# Working Through a Two-Helix Binder on a Methyltransferase

The target is a SAM-dependent methyltransferase from Oceanospirillales, possibly one domain of it. Enzymes of this family transfer a methyl group from S-adenosylmethionine to a substrate. The binder is a 63-residue minibinder with two helices joined by a loop.

Target sequence: MCLNNYEHIWDCCCDHGLLGINLLDRQAAPTIHFVDIVPELIEALNLKLVELFPATPNNQTSWKTYCSDASQLPLDKHQGKHLVIIAGIGGDETMSLINQLHQKFQNLDIDYLLCPVYHQYALRQHLIKLDFSLLDEQLVKERKQFYEILHVSSCSGLKKEISPAGRKIWQGETEVQAEIAHEYLARVLSHYKKSRINHGDKVDEVIRAYELCAEHIQA

Starting binder sequence: MRRRRFLKRLAIQKFMFIYLWKFDNSDGGNEEDEKKLRRSIERIAKLYREIRRRRRRRRRRRR

A model of the two together, with the target as the first chain:
Amino acid sequence: MCLNNYEHIWDCCCDHGLLGINLLDRQAAPTIHFVDIVPELIEALNLKLVELFPATPNNQTSWKTYCSDASQLPLDKHQGKHLVIIAGIGGDETMSLINQLHQKFQNLDIDYLLCPVYHQYALRQHLIKLDFSLLDEQLVKERKQFYEILHVSSCSGLKKEISPAGRKIWQGETEVQAEIAHEYLARVLSHYKKSRINHGDKVDEVIRAYELCAEHIQA
Amino acid sequence: MRRRRFLKRLAIQKFMFIYLWKFDNSDGGNEEDEKKLRRSIERIAKLYREIRRRRRRRRRRRR
Repeated sequence: MCLNNYEHIWDCCCDHGLLGINLLDRQAAPTIHFVDIVPELIEALNLKLVELFPATPNNQTSWKTYCSDASQLPLDKHQGKHLVIIAGIGGDETMSLINQLHQKFQNLDIDYLLCPVYHQYALRQHLIKLDFSLLDEQLVKERKQFYEILHVSSCSGLKKEISPAGRKIWQGETEVQAEIAHEYLARVLSHYKKSRINHGDKVDEVIRAYELCAEHIQA
Repeated sequence: MRRRRFLKRLAIQKFMFIYLWKFDNSDGGNEEDEKKLRRSIERIAKLYREIRRRRRRRRRRRR
């Protein structure tokens, strides 16, 4: 099924391309773009894509590969709505990529799907400073690890605002989701309280922001 | 620690795929859609396991 929300999905820092390959397989958008700076990864991926998804007139979804820095996406050369996926790298690197894309393409509304491996609070503050809008967010857990998924738009003026420490990620509807939220909150607070010992009071604002999130978790 | 990085990358890619799949299928919970989702997740896991096996074979072929 060709999805009407995005004409272009960019699997940035795609590594072995597993996400983008599965998006291709389900025809998630007319074009799936694979981006990684590592030549060996892109070379291997290209061979796999030629074999699995050959370019034929009957294919509803196409693919392209790029061996380049994710800050160099040619978004303005591809008409239609864009989703830029940046996942599995640090929040500092994510902020840097978003800054460069945002500055380069100020005339484009770009949606981002983000899952940083750390520095989630700093990333949220940065997106708020850029006046990005929240489309959705989710907290998920696997193997004792927690992940915050952020879906945001560079289009300012949408009525959904990004919360400093999250809002909907704490508001799961099931008892299992509430248990996950409680466990994640405890881990985040423990982390920052340990960091406070080493860095003094610098993190007190962060700790207070997360402590307020307890009010959002379903009892 | 290298095994933990592989598991994190696998999990993140899986959850991003699940998110986008649900985003496109706003009514969620369809049994056929759930089966398609499960098959896609298994494909991701299978491809990742294949990558790990290739890396181990390369190590064995070195002196």

Every structure and every binding outcome below is a computed estimate, not a measurement, and only experiments could confirm it.

The site on the target has a greasy floor, a charged rim and a polar edge. The floor includes L19, L83, I85, A87, L113, L114, C115, Y147 and I149. Around it lie acidic D11, D15, D25 and E142, along with basic R26, K141 and R143. In the starting model, the binder's helix 1 lies over the floor, with I12, M16 and L20 facing it, while helix 2 runs beside target residues L18, N22 and D25.

Each round compares a variant with the parent, the best design so far. The parent changes only when a variant is predicted to bind better.

## Helix 1 beside E142

What is the expected effect of K14H, on helix 1, on binding?

Result: Expected to diminish binding, by a large margin; the parent stays. In the parent, the binder's K14 forms a salt bridge with target E142. With H14, the model no longer settles on a trustworthy pose, so there are no new contacts to read. A likely reason is charge: lysine is reliably positive beside an acidic residue, while histidine is mostly neutral at ordinary pH.

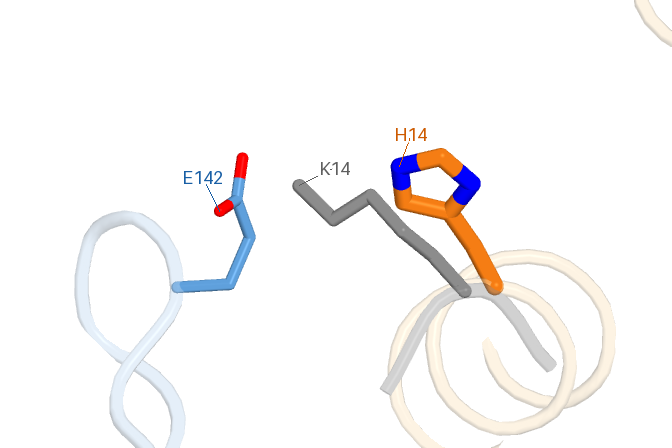
K14H beside target residue E142, with the old side chain in gray, the new one in orange and the target's residue in blue. In every panel, a dashed line is a polar contact in that particular model; only those that persist from model to model count as bonds in the text.

Predict the direction in which F15M, one position along, shifts affinity for the target.

Result: Downward; affinity likely drops, and the parent stays. The binder's F15 lies against target V140, K141, E142 and Y147. M15 keeps only V140 and E142. Nearby, Y19 gains a contact with target Q138, while F17 loses one with L19. The inference is that a flexible, non-aromatic chain covers this patch less well than a flat ring does.

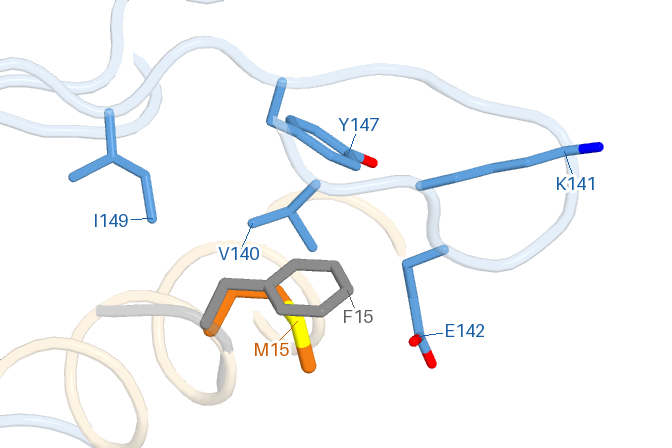
F15M with target residues V140, K141, E142, Y147 and I149.

Is it correct to say that the F15Y variant outperforms the parent in binding the target?

Result: Incorrect; its predicted performance is on par, and the parent stays. Y15 also gives up the contacts with target K141 and Y147, but it keeps V140 and E142 and adds a hydrogen bond to E142. Tyrosine retains the aromatic ring that methionine lacks, which may be why this substitution is tolerated and F15M is not.

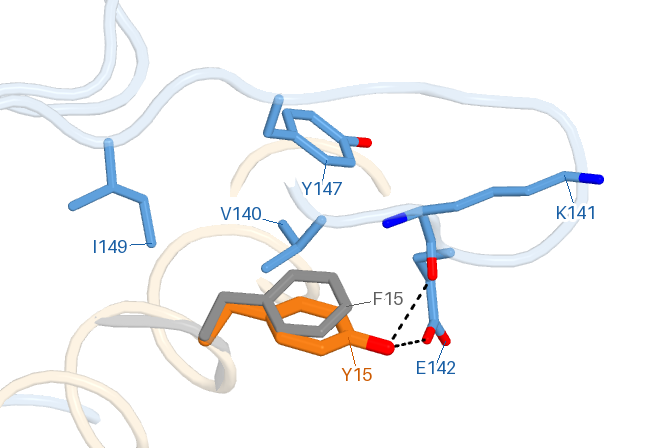
F15Y with target residues V140, K141, E142, Y147 and I149.

## Across both helices and along helix 1

Does the variant carrying Q13E on helix 1 and A45D on helix 2 enhance binding of the binder to the target?

Result: Yes, it is predicted to enhance binding, and it becomes the new parent. The direct contacts do not explain why. E13 touches target L19 just as Q13 did. A45 had no steady partner, and D45 comes near target E142, a pairing of like charges that should not help by itself. Elsewhere, the binder's R9 gains a hydrogen bond to the backbone of target A87. M16 exchanges a contact with I149 for one with I85, I12 loses A87, and D24 loses L3. The two substitutions arrive together, so neither can be credited alone.

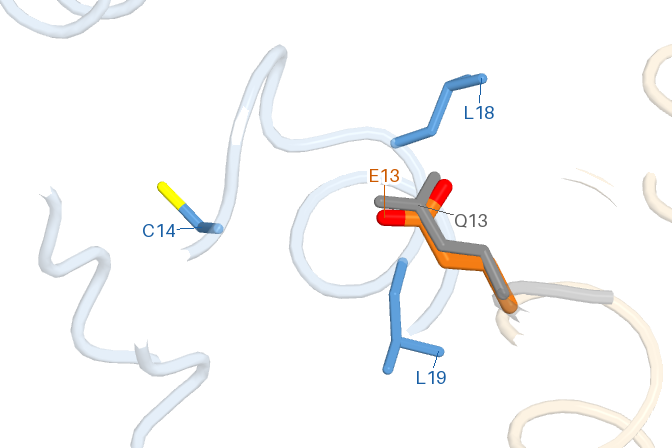
Q13E with target residues C14, L18 and L19.

Say what L20M, in the middle of the helix 1 face, does to the interaction with the target.

Result: It is predicted to loosen the interaction, and the parent stays. L20 sits among target L23, L83 and L113, and M20 touches the same three residues. The contact list therefore does not account for the drop. The binder's R9 also moves its salt bridge from target D15 to D11. One possibility is that methionine, longer and more flexible than leucine, fits this greasy pocket less neatly.

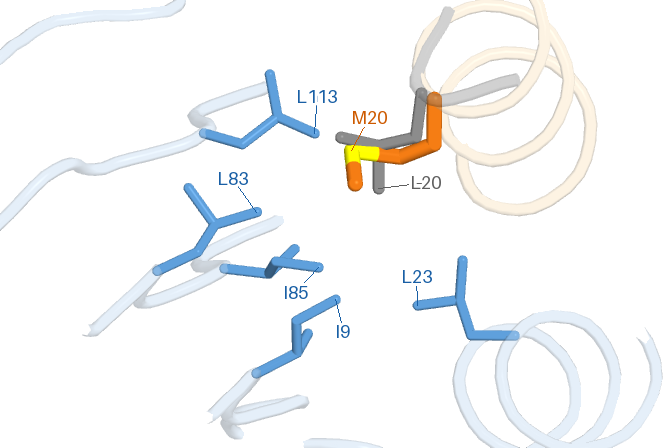
L20M with target residues I9, L23, L83, I85 and L113.

What is the expected effect of F23R, toward the end of helix 1, on binding?

Result: Expected to enhance binding; the variant becomes the new parent. In the old parent, F23 rests against target N4 and H151. R23 instead makes a hydrogen bond to the backbone of N4 and touches Y6. There are costs: R23 comes near target K81, which is also positive, and the binder's Y19 loses its contact with I149. A plausible reading is that a long polar side chain suits this polar edge better than a greasy ring.

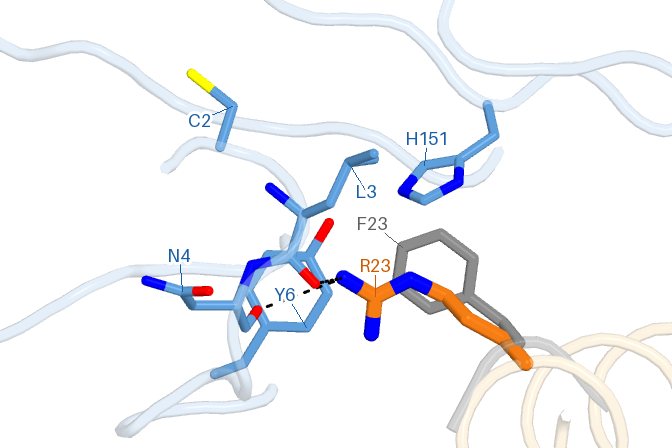
F23R with target residues C2, L3, N4, Y6 and H151.

## Helix 2 at N22

Predict the direction in which S40G, on helix 2, shifts affinity for the target.

Result: Upward; affinity likely rises, and the variant becomes the new parent. S40 makes a hydrogen bond to target N22. Glycine has no side chain to do so, yet the binder's backbone at G40 now bonds to N22. Other binder residues gain contacts: D24 with target R26, D27 with the backbone of M1, and R39 through a salt bridge with D25. In exchange, A11 loses E142, F15 loses K141 and R23 loses Y6. Glycine's small size may allow a closer approach here, though the surrounding changes could matter as much.

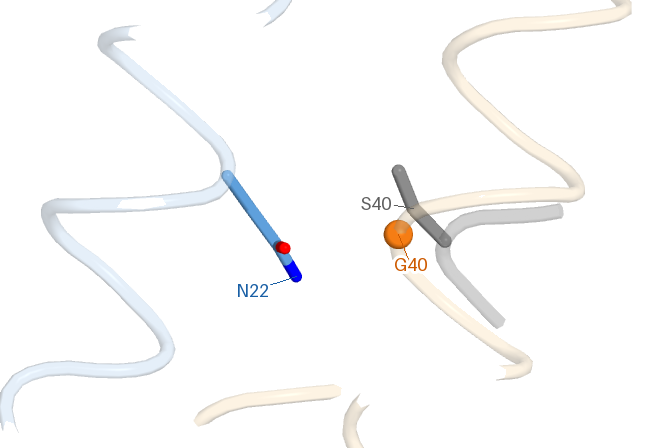
S40G with target residue N22.

## The helix 1 face and the loop

Is it correct to say that the variant with K14H and F15L outperforms the parent in binding the target?

Result: Incorrect; it is predicted to underperform by a large margin, and the parent stays. The parent's K14 bridges to target E142, and its F15 covers V140 and E142. With both replaced, the model gives no dependable pose. K14H alone had the same result in an earlier parent, so the lost positive charge is again a likely contributor. What F15L does by itself cannot be told from this pair.

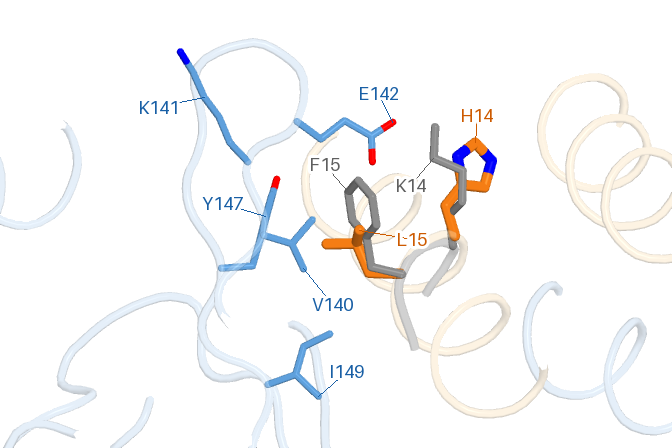
K14H and F15L with target residues V140, K141, E142, Y147 and I149.

Does the M16L variant, changed at the center of the helix 1 face, enhance binding of the binder to the target?

Result: No, binding is predicted to be essentially unaltered, and the parent stays. M16 touches target L19, I85, A87, L113, L114 and C115. L16 keeps L19 and L113 and picks up I149, a shorter list. Around it, the binder's R9 gains a salt bridge with target D11, F15 regains K141, and I12 loses A87. Since both side chains are nonpolar, the greasy floor may accept either.

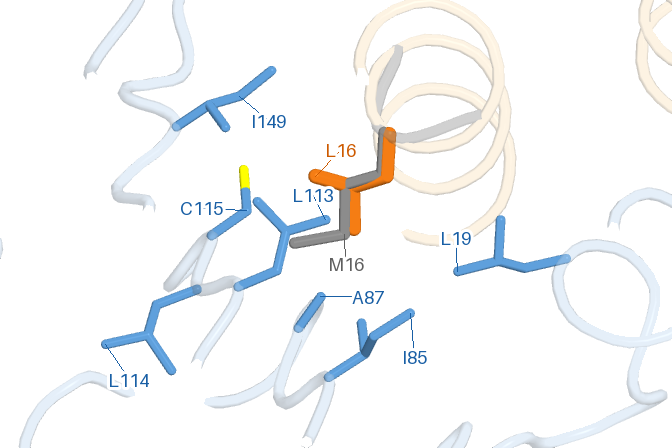
M16L with target residues L19, I85, A87, L113, L114, C115 and I149.

Say what L20F on helix 1, together with D27S in the loop, does to the interaction with the target.

Result: It is predicted to loosen the interaction greatly, and the parent stays. L20 fills the space among target L23, L83 and L113, while its backbone bonds to R26. D27 makes a hydrogen bond to the backbone of M1. The variant has no reliable pose, so neither new residue can be assessed. Phenylalanine is bulkier than leucine and may not fit the pocket, but the pair leaves the blame undivided.

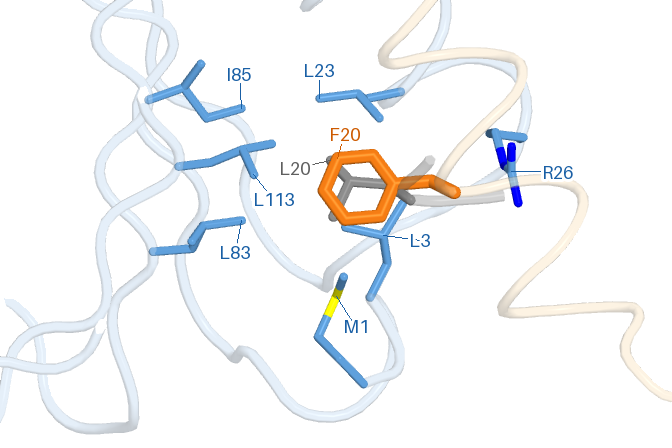
L20F with target residues M1, L3, L23, R26, L83, I85 and L113.

## Helix 2 at D25 and the R26 side

What is the expected effect of R43N and R52Q, both on helix 2, on binding?

Result: Expected to diminish binding, by a large margin; the parent stays. R43 is busy in the parent: it touches target L18 and I21, hydrogen-bonds to N22 and forms a salt bridge with D25. N43 keeps only the bond to N22. R52 merely sits near R143, another positive residue, and Q52 has no steady partner. The binder's I44 and I51 gain contacts with N22 and H16, and F15 gains K141, but I12 loses A87 and D24 loses R26. Losing the charge that faces D25 is a likely factor, though R52Q is not tested separately.

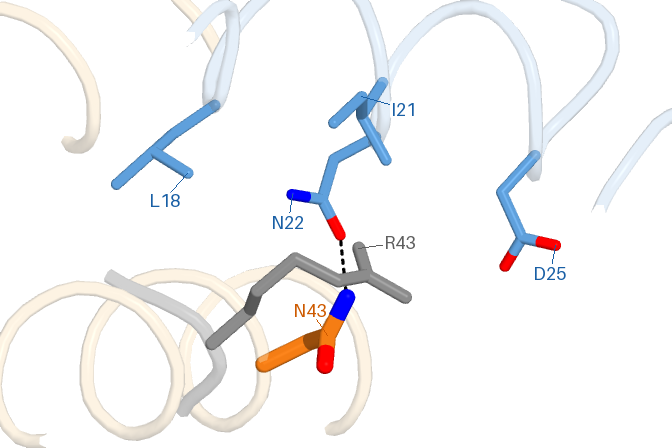
R43N with target residues L18, I21, N22 and D25.

Predict the direction in which W21F, on helix 1, shifts affinity for the target.

Result: Neither direction; affinity is likely unchanged, and the parent stays. W21 and F21 both lie against target R26. The binder's K8 gains V117 and R23 regains Y6, while D27 loses its bond to the M1 backbone. One aromatic ring may be enough beside R26.

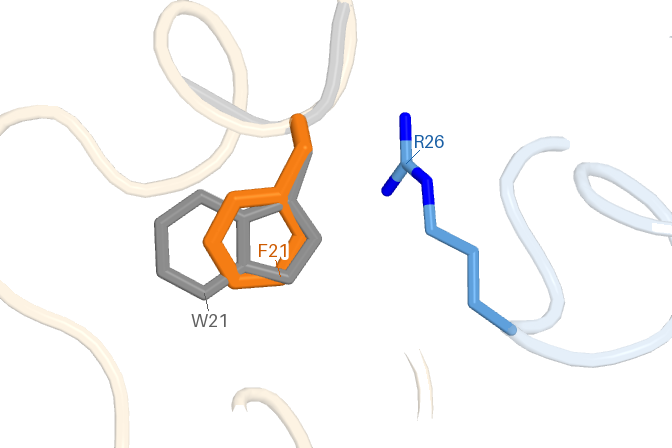
W21F with target residue R26.

Is it correct to say that the variant with R43A and Y48H, both on helix 2, outperforms the parent in binding the target?

Result: Incorrect; it is predicted to underperform by a large margin, and the parent stays. A43 has no steady contact, so everything R43 offered L18, I21, N22 and D25 is gone. Y48 rests against target R143, whereas H48 makes only a marginal contact with E142. The binder's R9 gains a salt bridge with D11, and K36 bonds to the backbone of D25, without rescuing the prediction. Alanine is too small and uncharged to replace arginine, a likely reason for the fall, but Y48H may share in it.

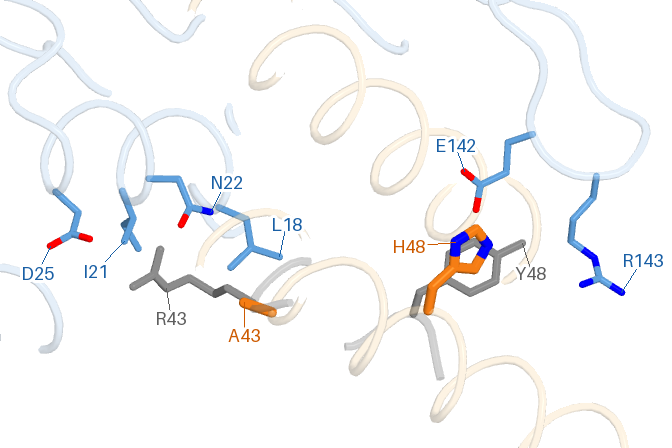
R43A and Y48H with target residues L18, I21, N22, D25, E142 and R143.

Does the R39S variant, changed on helix 2, enhance binding of the binder to the target?

Result: No, binding is predicted to be about the same, and the parent stays. R39 forms a salt bridge with target D25, and S39 is left with a faint contact there. Meanwhile, the binder's K36 forms its own salt bridge with D25. That replacement positive charge may be why the loss costs so little. D27 again loses its bond to the M1 backbone.

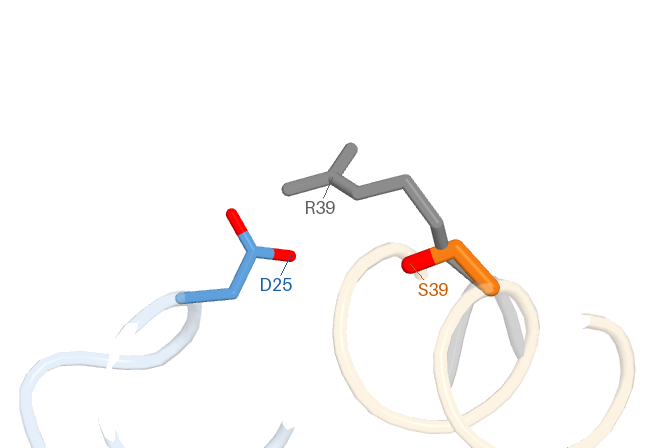
R39S with target residue D25.

Say what W21E on helix 1, together with I44L on helix 2, does to the interaction with the target.

Result: It is predicted to loosen the interaction greatly, and the parent stays. On paper, the new contacts look favorable: E21 adds a salt bridge with target R26, and L44 touches N22 as well as L18. Yet L20's backbone loses its hydrogen bond to R26, and I12 loses A87. These small shifts do not clearly explain so large a drop, and the pair cannot be separated.

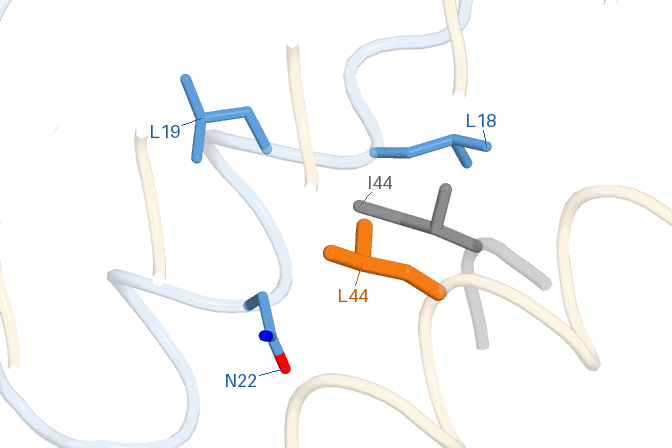
I44L with target residues L18, L19 and N22.

What is the expected effect of A11K on helix 1, with D27E in the loop, on binding?

Result: Expected to have no real effect; the parent stays. A11 touches target Y147. K11 keeps that contact and adds a salt bridge with E142. E27, however, has no steady contact, so D27's bond to the M1 backbone is gone. Gain and loss may cancel, but the pair does not show whether they do.

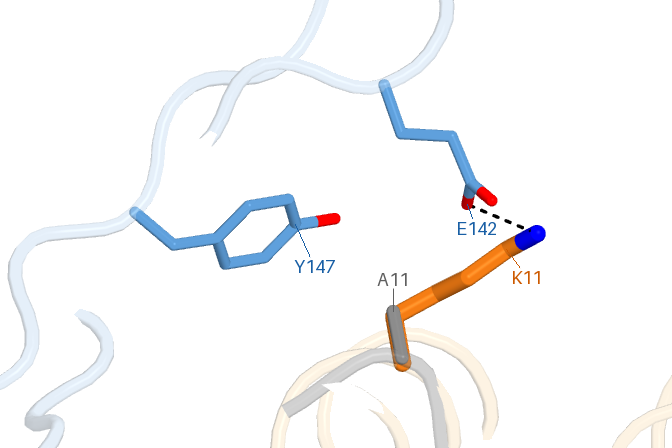
A11K with target residues E142 and Y147.

## The assembled interface

The best design overall is the parent established by S40G. It carries Q13E, A45D, F23R and S40G, and it is predicted to bind far better than the starting binder.

Final binder sequence: MRRRRFLKRLAIEKFMFIYLWKRDNSDGGNEEDEKKLRRGIERIDKLYREIRRRRRRRRRRRR

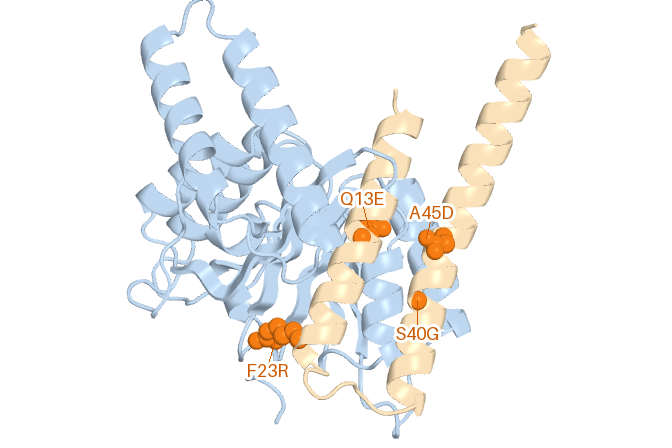
The whole final complex, with the target in pale blue, the binder in pale orange and the side chains that differ from the start shown as orange spheres.

## What this target wants from a binder

The predictions favor a greasy helix 1 face over the target's floor. Position 20 favors leucine: methionine is predicted to be worse, and phenylalanine fails in company with D27S. Position 16 accepts methionine or leucine. Position 15 favors an aromatic ring, with phenylalanine and tyrosine about equal and methionine weaker.

The rim calls for matched charge. Position 14 favors lysine opposite target E142, and histidine is best avoided. Position 43 appears to want arginine near D25 and N22, since both variants lacking it fall sharply, though each carries a second substitution. R39 is less critical, perhaps because K36 can also reach D25.

At the polar edge near N4, position 23 favors arginine over phenylalanine. At N22, position 40 favors glycine over serine. Position 21 tolerates either tryptophan or phenylalanine beside R26; glutamate is doubtful, having been tried only alongside I44L. D27's bond to the M1 backbone seems dispensable, because it disappears in several variants predicted to match the parent.

Q13E and A45D are favored as a pair, for reasons the contacts leave open. The broader caution is that a new salt bridge or a longer contact list does not guarantee a better prediction.